Q: How can a small protein cover a patch of greasy and aromatic side chains when acids and lysines lie around it?

A: That is the problem at this largely helical site on a Clostridium RNA polymerase sigma factor of the sigma-70 family. The structures and binding effects described here may be believable, but all are computed and none is measured.

Q: The target sequence is: MEEIELIKKAQDGNKHAMNILLQNNYKALYGFTLKMTANEDLTQDIVQEVCLKAVVNINKFKGKSKFQSWLISISINYYRDIIRKNKKIDYSCEIELSHIENNETDTILDRLQVEEMLKELKKMPYEKRISFILKHYYGYSYEEISKVFKCSEGTVKSRVFYTASRLKKKLVGSEV

The starting minibinder, 63 residues long, is: MSDEEIFEKLKRLAKRRAKRRAERDGDDELYERKMKQIEKAAEIFRSQKNSDEAFGILFALLL

Computed backbone of the complex, before any changes:
């Protein structure tokens, strides 16, 4: 069944169609949220809340974007609320190296460089981090990202370029 | 390290990671999709118009 038909049925109250929609998008939602938070426990909490909010608000989905993008927007908004309430709490800098797809054949140096890059990305303000992930990992346009953050495309471009530049400098610095 | 040396190192890391993921998941299409992204980053880097974008693509492939 096509996604648009599932959405229409879910908006009409069909719980089975709603469950299929969430199941079809769960892996993408979880993967994005894990990259955003770098924290597995927090990710599970956020994904659960996103699913609940999606059920409650399915009638507000206007079809202007893919359903997956709508779920991701809910995830970002909820994470922002968490950060605003808990600004002084760093949930963890060391989480999820085991969840980053490592191979035992990777060199120790290669793993250390990836770990350092991820630590630098986690230090970024969340708007820069999320903009970078949406742009380069998920292929969002600058326009699409600007709508997520309700800011100009120029602001999004600056966030993405700044993030890439910082990651590059960190890698160069680690080689000296 | 020059930008070229850094880019080549990142490219090697991204290729290795994509191969491992494809083998783990039995998904040959994943490997080809990721290799296409790596080649796109290489084309951008060679043009020297948006080197930060080329690095950004490779960094994202390591996530």
């Amino acid at each position: 069944m096509e996604e648009i038909e599932l959405i229409k049925k879910a908006q009409d109250g069909n719980k089975h169609a709603m469950n299929i929609l969430l199941q079809n998008n769960y892996k993408a939602l979880y993967g994005f949220t894990l990259k955003m938070t770098a924290n597995e426990d927090l990710t599970q909490d956020i994904v659960q809340e996103v699913c609940l909010k999606a059920v409650v608000n399915i009638n507000k989905f206007k079809g202007k974007s893919k359903f997956q993008s709508w779920l991701i927007s809910i995830s970002i908004n909820y994470y922002r609320d968490i950060i605003r309430k808990n600004k002084k709490i760093d949930y963890s800098c060391e989480i999820e190296l085991s969840h980053i797809e490592n191979n035992e054949t990777d060199t120790i140096l290669d793993r250390l460089q990836v770990e350092e890059m991820l630590k630098e990305l986690k230090k970024m303000p969340y708007e820069k981090r999320i903009s970078f992930i949406l742009k380069h990992y998920y292929g969002y346009s600058y326009e699409e990202i600007s709508k997520v953050f309700k800011c100009s495309e120029g602001t999004v471009k600056s966030r993405v370029f700044y993030t890439a530049s910082r990651l590059k400098k960190k890698l160069v610095g680690s080689e000296v | 390290m020059s930008d070229e040396e850094i880019f080549e190192k990142l490219k090697r890391l991204a290729k290795r990671r994509a191969k491992r993921r494809a083998e783990r998941d039995g998904d040959d299409e994943l490997y080809e999709r990721k290799m296409k992204q790596i080649e796109k980053a290489a084309e951008i880097f060679r043009s020297q118009k948006n080197s930060d974008e080329a690095f950004g693509i490779l960094f994202a492939l390591l996530l």

In the binder's third helix, Leu62 rests against target Met117. What does L62V do?

A: It is predicted to be neutral, and the start remains the working design. Valine meets target Val114 instead, while binder Leu63 picks up target Met117 and Leu118, perhaps compensating.

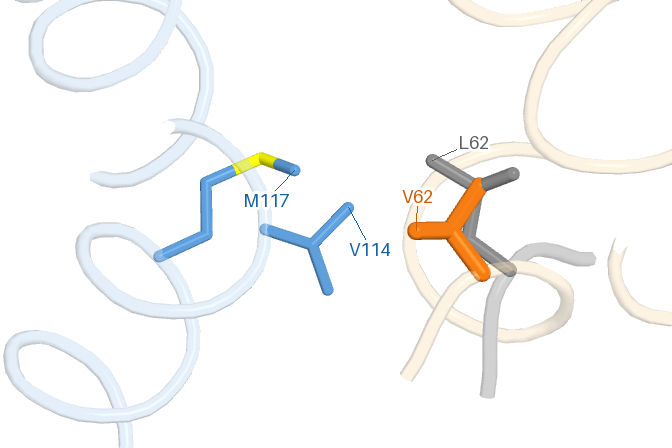
L62V beside target Val114 and Met117, with the old side chain gray, the new one orange and target residues blue. Each close-up shows one of several predicted models, with close polar atoms joined by dashes; only those that persist from model to model count as bonds in the text.

Q: Binder Arg24, in the first helix, grazes target Glu101, and binder Glu53, in the third, grazes target His136. What about R24Q+E53N?

A: The pair is predicted to be harmless, but is not kept. Gln24 has no lasting partner, and Asn53 hydrogen-bonds to His136, with no evident net gain.

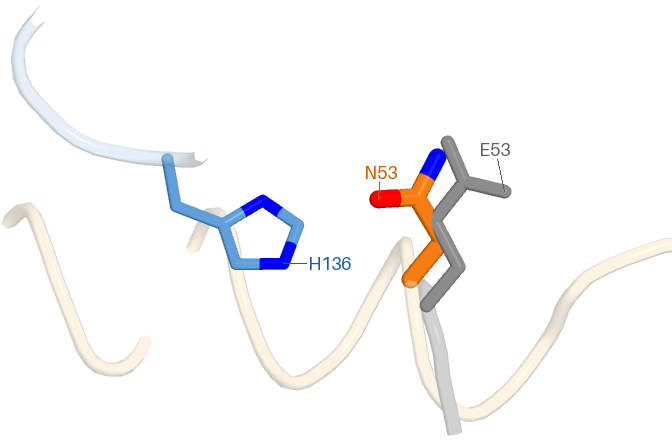
E53N beside target His136.

Q: Ala60, in the binder's third helix, sits against target His136 and Tyr137. How does A60I fare?

A: It comes out behind in the prediction. No reliable bound arrangement emerges, so contacts cannot explain why, though the branched side chain may need too much room.

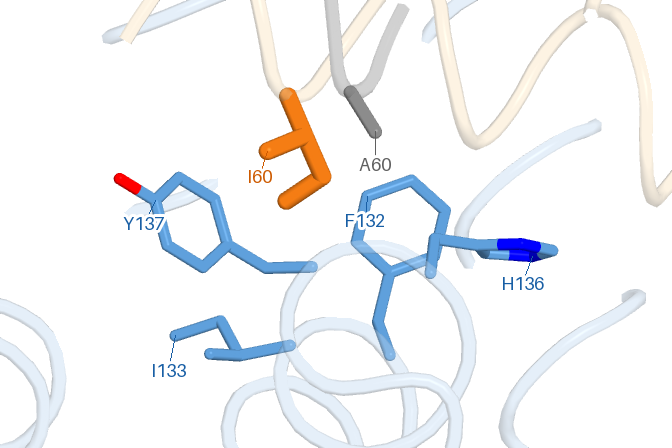
A60I among target Phe132, Ile133, His136 and Tyr137.

Q: On that same helix, Phe55 lies against target Lys168. What happens with F55W?

A: Computed binding goes up sharply, and this becomes the working design. Trp55 still lies on Lys168, where its broader ring plausibly covers more of the lysine's carbon chain. Binder Asp3 loses its salt bridge to that lysine. Elsewhere, binder Lys34 reaches target Tyr137, binder Gln37 bonds to the backbone of target His136, and binder Arg21 approaches the like-charged target Lys35.

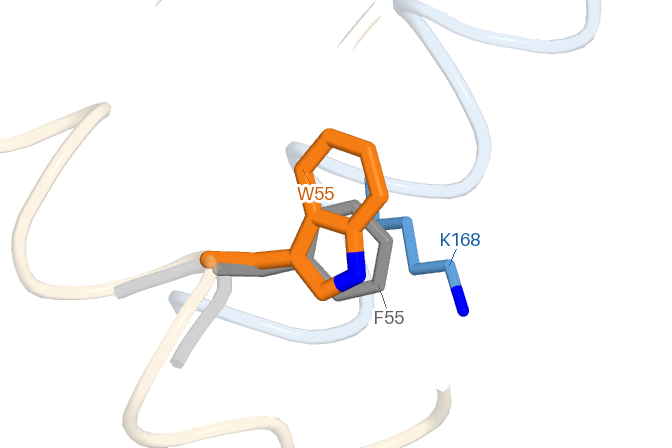
F55W beside target Lys168.

Q: And D25F, where the binder's first-helix aspartate touches target Lys27?

A: That is predicted to be harmful. Phe25 finds no stable contact, and binder Lys9 loses its hydrogen bond to target Gln113. An acid probably suits this spot near a lysine better than an unpartnered greasy ring.

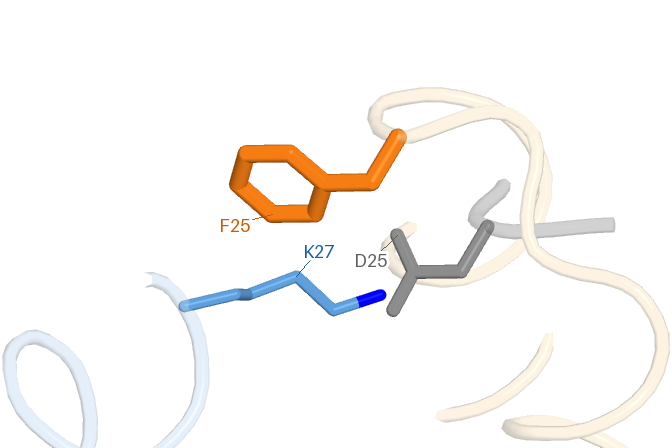
D25F beside target Lys27.

Q: Binder Leu13, in the first helix, brushes target Asp106 and Val114. The binder's terminal Leu63 nestles among target Lys35, Met117, Leu121 and Ile133. What of L13V+L63P?

A: Computed binding goes down steeply. Val13 only skims target Asp110, while Pro63 touches target Met117 and Leu118 but gives up leucine's other partners. Proline's short reach is a likely cause, although the swaps cannot be judged separately.

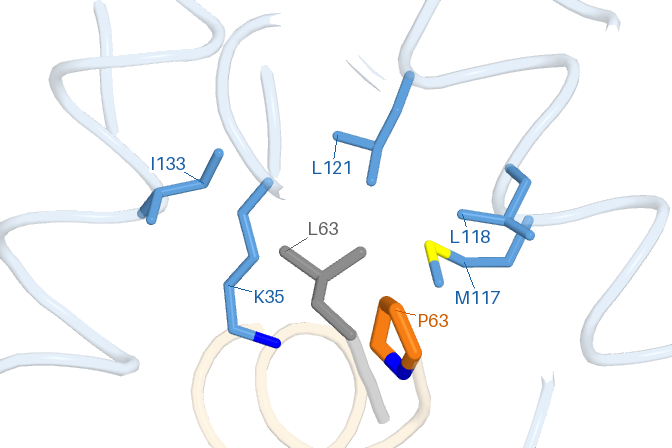
L63P among target Lys35, Met117, Leu118, Leu121 and Ile133.

Q: Arg21, in the binder's first helix, hydrogen-bonds to target Tyr137 but sits near target Lys35. What does R21Y bring?

A: It is predicted to be deleterious. Tyr21 hardly reaches Tyr137, and binder Gln37 loses its bond to that residue's backbone, though binder Lys34 gains a bond to Tyr137. Binder Lys9 also lets go of target Gln113. Arginine's hydrogen bond may be worth more than the repulsion costs.

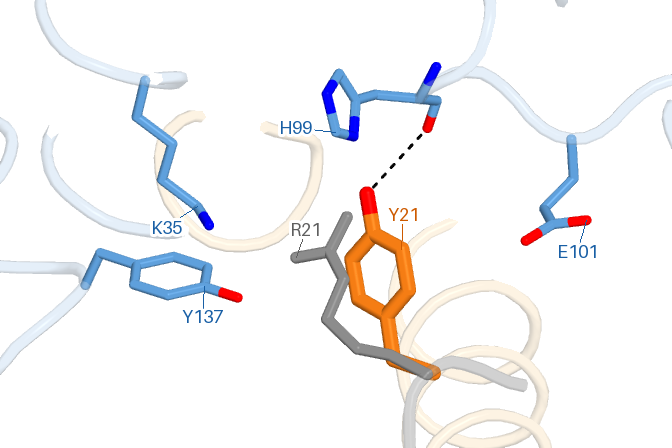
R21Y with target Lys35, His99, Glu101 and Tyr137.

Q: In the binder's second helix, Gln37 bonds to the backbone of target His136 and Tyr137. How about Q37K?

A: This design falls behind in the prediction. Lys37 keeps only the Tyr137 bond, and binder Lys34 and Leu61 stop pressing on that tyrosine. These losses seem to outweigh the restored salt bridge from binder Asp3 to target Lys168.

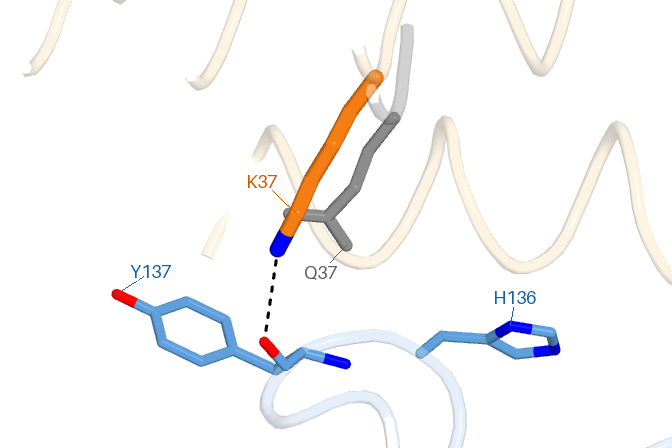
Q37K beside target His136 and Tyr137.

Q: Lys49, in a binder loop, makes glancing contact with target Lys168. Does K49N matter?

A: Computed binding holds level, so lysine stays. Asn49 has no steady partner, and binder Asp52 forms a salt bridge with Lys168. The bond from binder Lys9 to target Gln113 disappears here too, suggesting that its loss alone need not be costly.

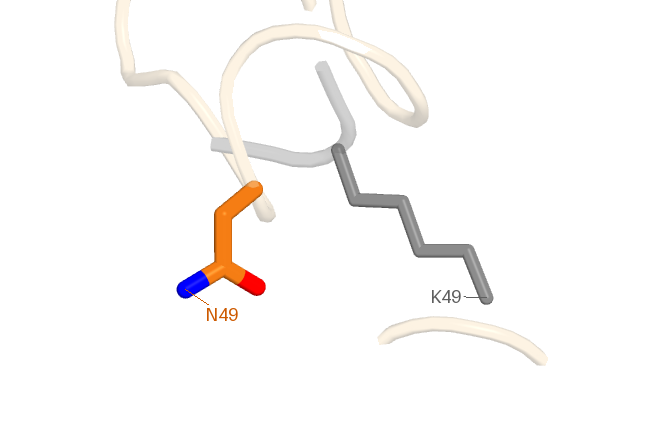
K49N, with no target residue near enough to draw.

Q: Binder Lys34, in the second helix, leans on target Tyr137 and bonds to its backbone. What does K34Q do?

A: It is predicted to be helpful and joins F55W in the working design. Gln34 keeps the backbone bond, while binder Arg21 and Leu63 settle against Tyr137. Arg21 also leaves target Lys35, though binder Gln37 loses its backbone bonds. A neutral amide may allow closer packing with less crowding of positive charge.

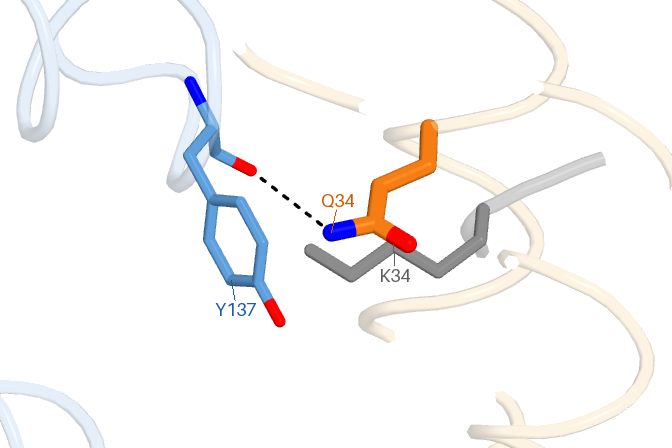
K34Q beside target Tyr137.

Q: Binder Ala60 now touches target Phe132, His136 and Tyr137. How does A60I fare in this setting?

A: It comes out far behind in the prediction. Ile60 touches the same residues, but binder Leu63 loses target Leu121 and Ile133. The extra bulk probably props the end of the helix away from the surface.

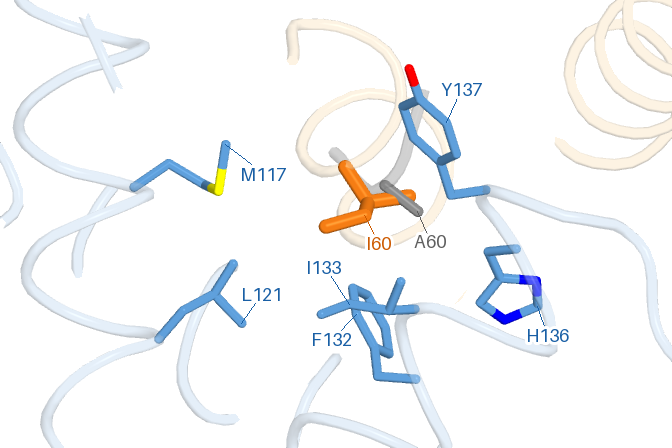
A60I among target Met117, Leu121, Phe132, Ile133, His136 and Tyr137.

Q: Its neighbor Phe59 contacts target Leu167, Lys168 and Leu171. What about F59Y?

A: The swap is predicted to be neutral and is not carried forward. Tyr59 lies against target Met117, Leu167, Leu171 and Val172, while binder Asp52 meets Lys168. Either ring appears to fill this greasy patch.

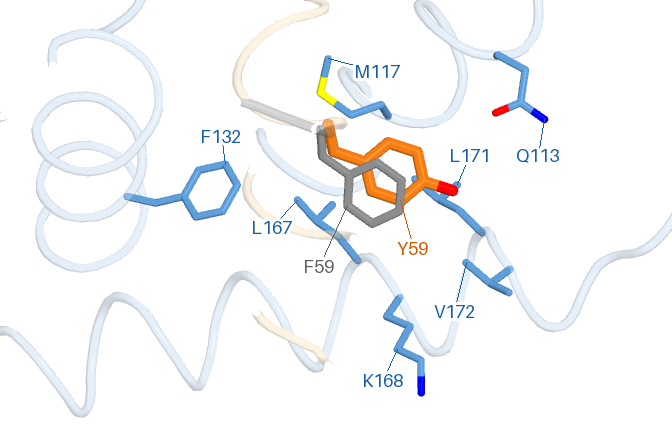
F59Y with target residues including Met117, Leu167, Lys168, Leu171 and Val172.

Q: And A60L, at the binder alanine facing target Phe132, His136 and Tyr137?

A: That is predicted to be strongly deleterious. The binder has no dependable placement, leaving no contacts to interpret. Together with the isoleucine results, it suggests a space too tight for large aliphatic side chains, however they branch.

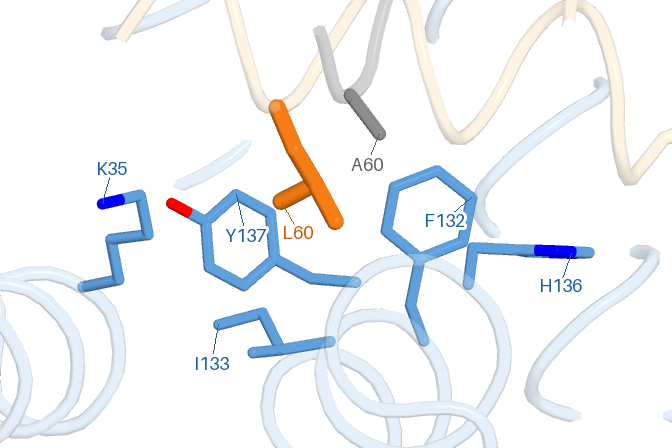
A60L among target Lys35, Phe132, Ile133, His136 and Tyr137.

Q: Arg16, in the binder's first helix, forms salt bridges with target Asp106 and Asp110. What follows from R16L?

A: Computed binding is about unchanged, and arginine stays. Leu16 merely brushes target Thr105, and binder Leu63 loses target Leu118. The bridges may add little because water competes for those charges, or because nearby basic binder residues can serve instead.

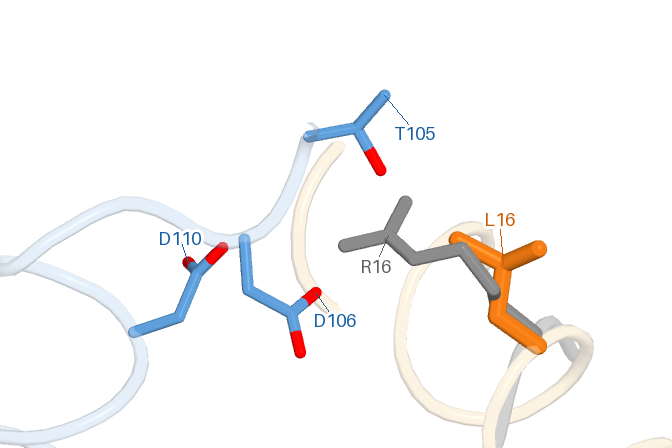
R16L beside target Thr105, Asp106 and Asp110.

Q: Binder Lys9, in the first helix, pairs with target Asp110. Binder Arg33, in the second, bonds to the backbone of target Tyr138 but lies near target Lys66. What does K9R+R33T do?

A: The pair comes out ahead in the prediction and enters the working design. Arg9 keeps the salt bridge, rests on target Leu109 and hydrogen-bonds to target Gln113, which binder Leu10 now touches. Thr33 only skims target Tyr138 and Gly139, and binder Phe59 loses target Lys168. Arginine's broader reach at 9, relief of repulsion at 33, or both could be responsible.

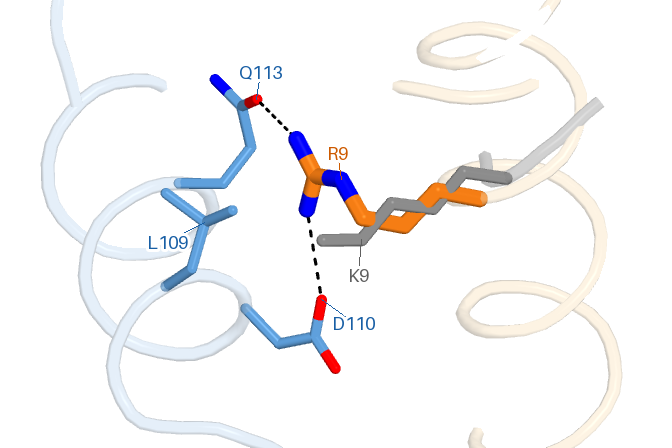
K9R beside target Leu109, Asp110 and Gln113.

Q: Glu29, in the binder's second helix, makes a salt bridge with target Lys66. How does E29D do?

A: It is predicted to be harmless, and the working design stands. The shorter Asp29 has no regular partner, and the backbone of binder Asn50 loses its bond to target Lys168. Neither contact seems essential.

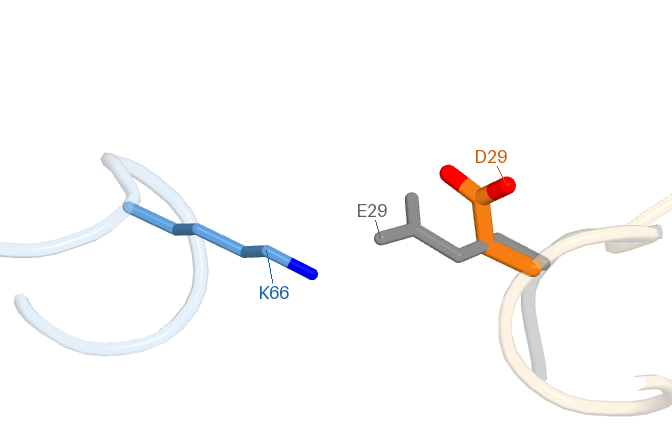
E29D beside target Lys66.

Q: Which design is best overall?

A: The one carrying K9R+R33T+K34Q+F55W, which is far ahead of the start in the prediction and has a confidently modelled interface. Its sequence is: MSDEEIFERLKRLAKRRAKRRAERDGDDELYETQMKQIEKAAEIFRSQKNSDEAWGILFALLL

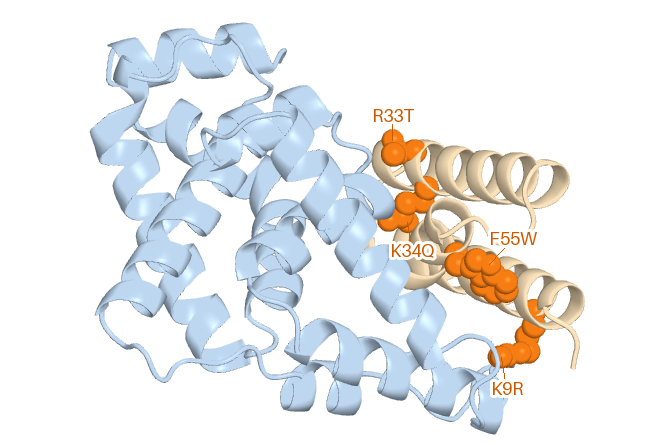
The whole final complex, with the target pale blue, the binder pale orange and side chains that differ from the start as orange spheres.

Q: So what does this target want from a binder?

A: The predictions favor a closely fitted hydrophobic face along the binder's third helix and tail. That means tryptophan at 55 against target Lys168, the clearest single gain, and phenylalanine or tyrosine at 59 against target Leu167 and Leu171. It also means a small alanine at 60 against target Phe132 and His136, and probably leucine at 63, reaching target Leu121 and Ile133.

Around that face, they favor binder Arg21 and a neutral Gln34 at target Tyr137, and glutamine over lysine at binder position 37. Binder Arg9, facing target Asp110, is favored in combination with Thr33. The salt bridges from binder positions 16 and 29 appear individually dispensable.

They argue against bulk at binder position 60, tyrosine at 21, phenylalanine at 25, and valine at 13 combined with proline at 63.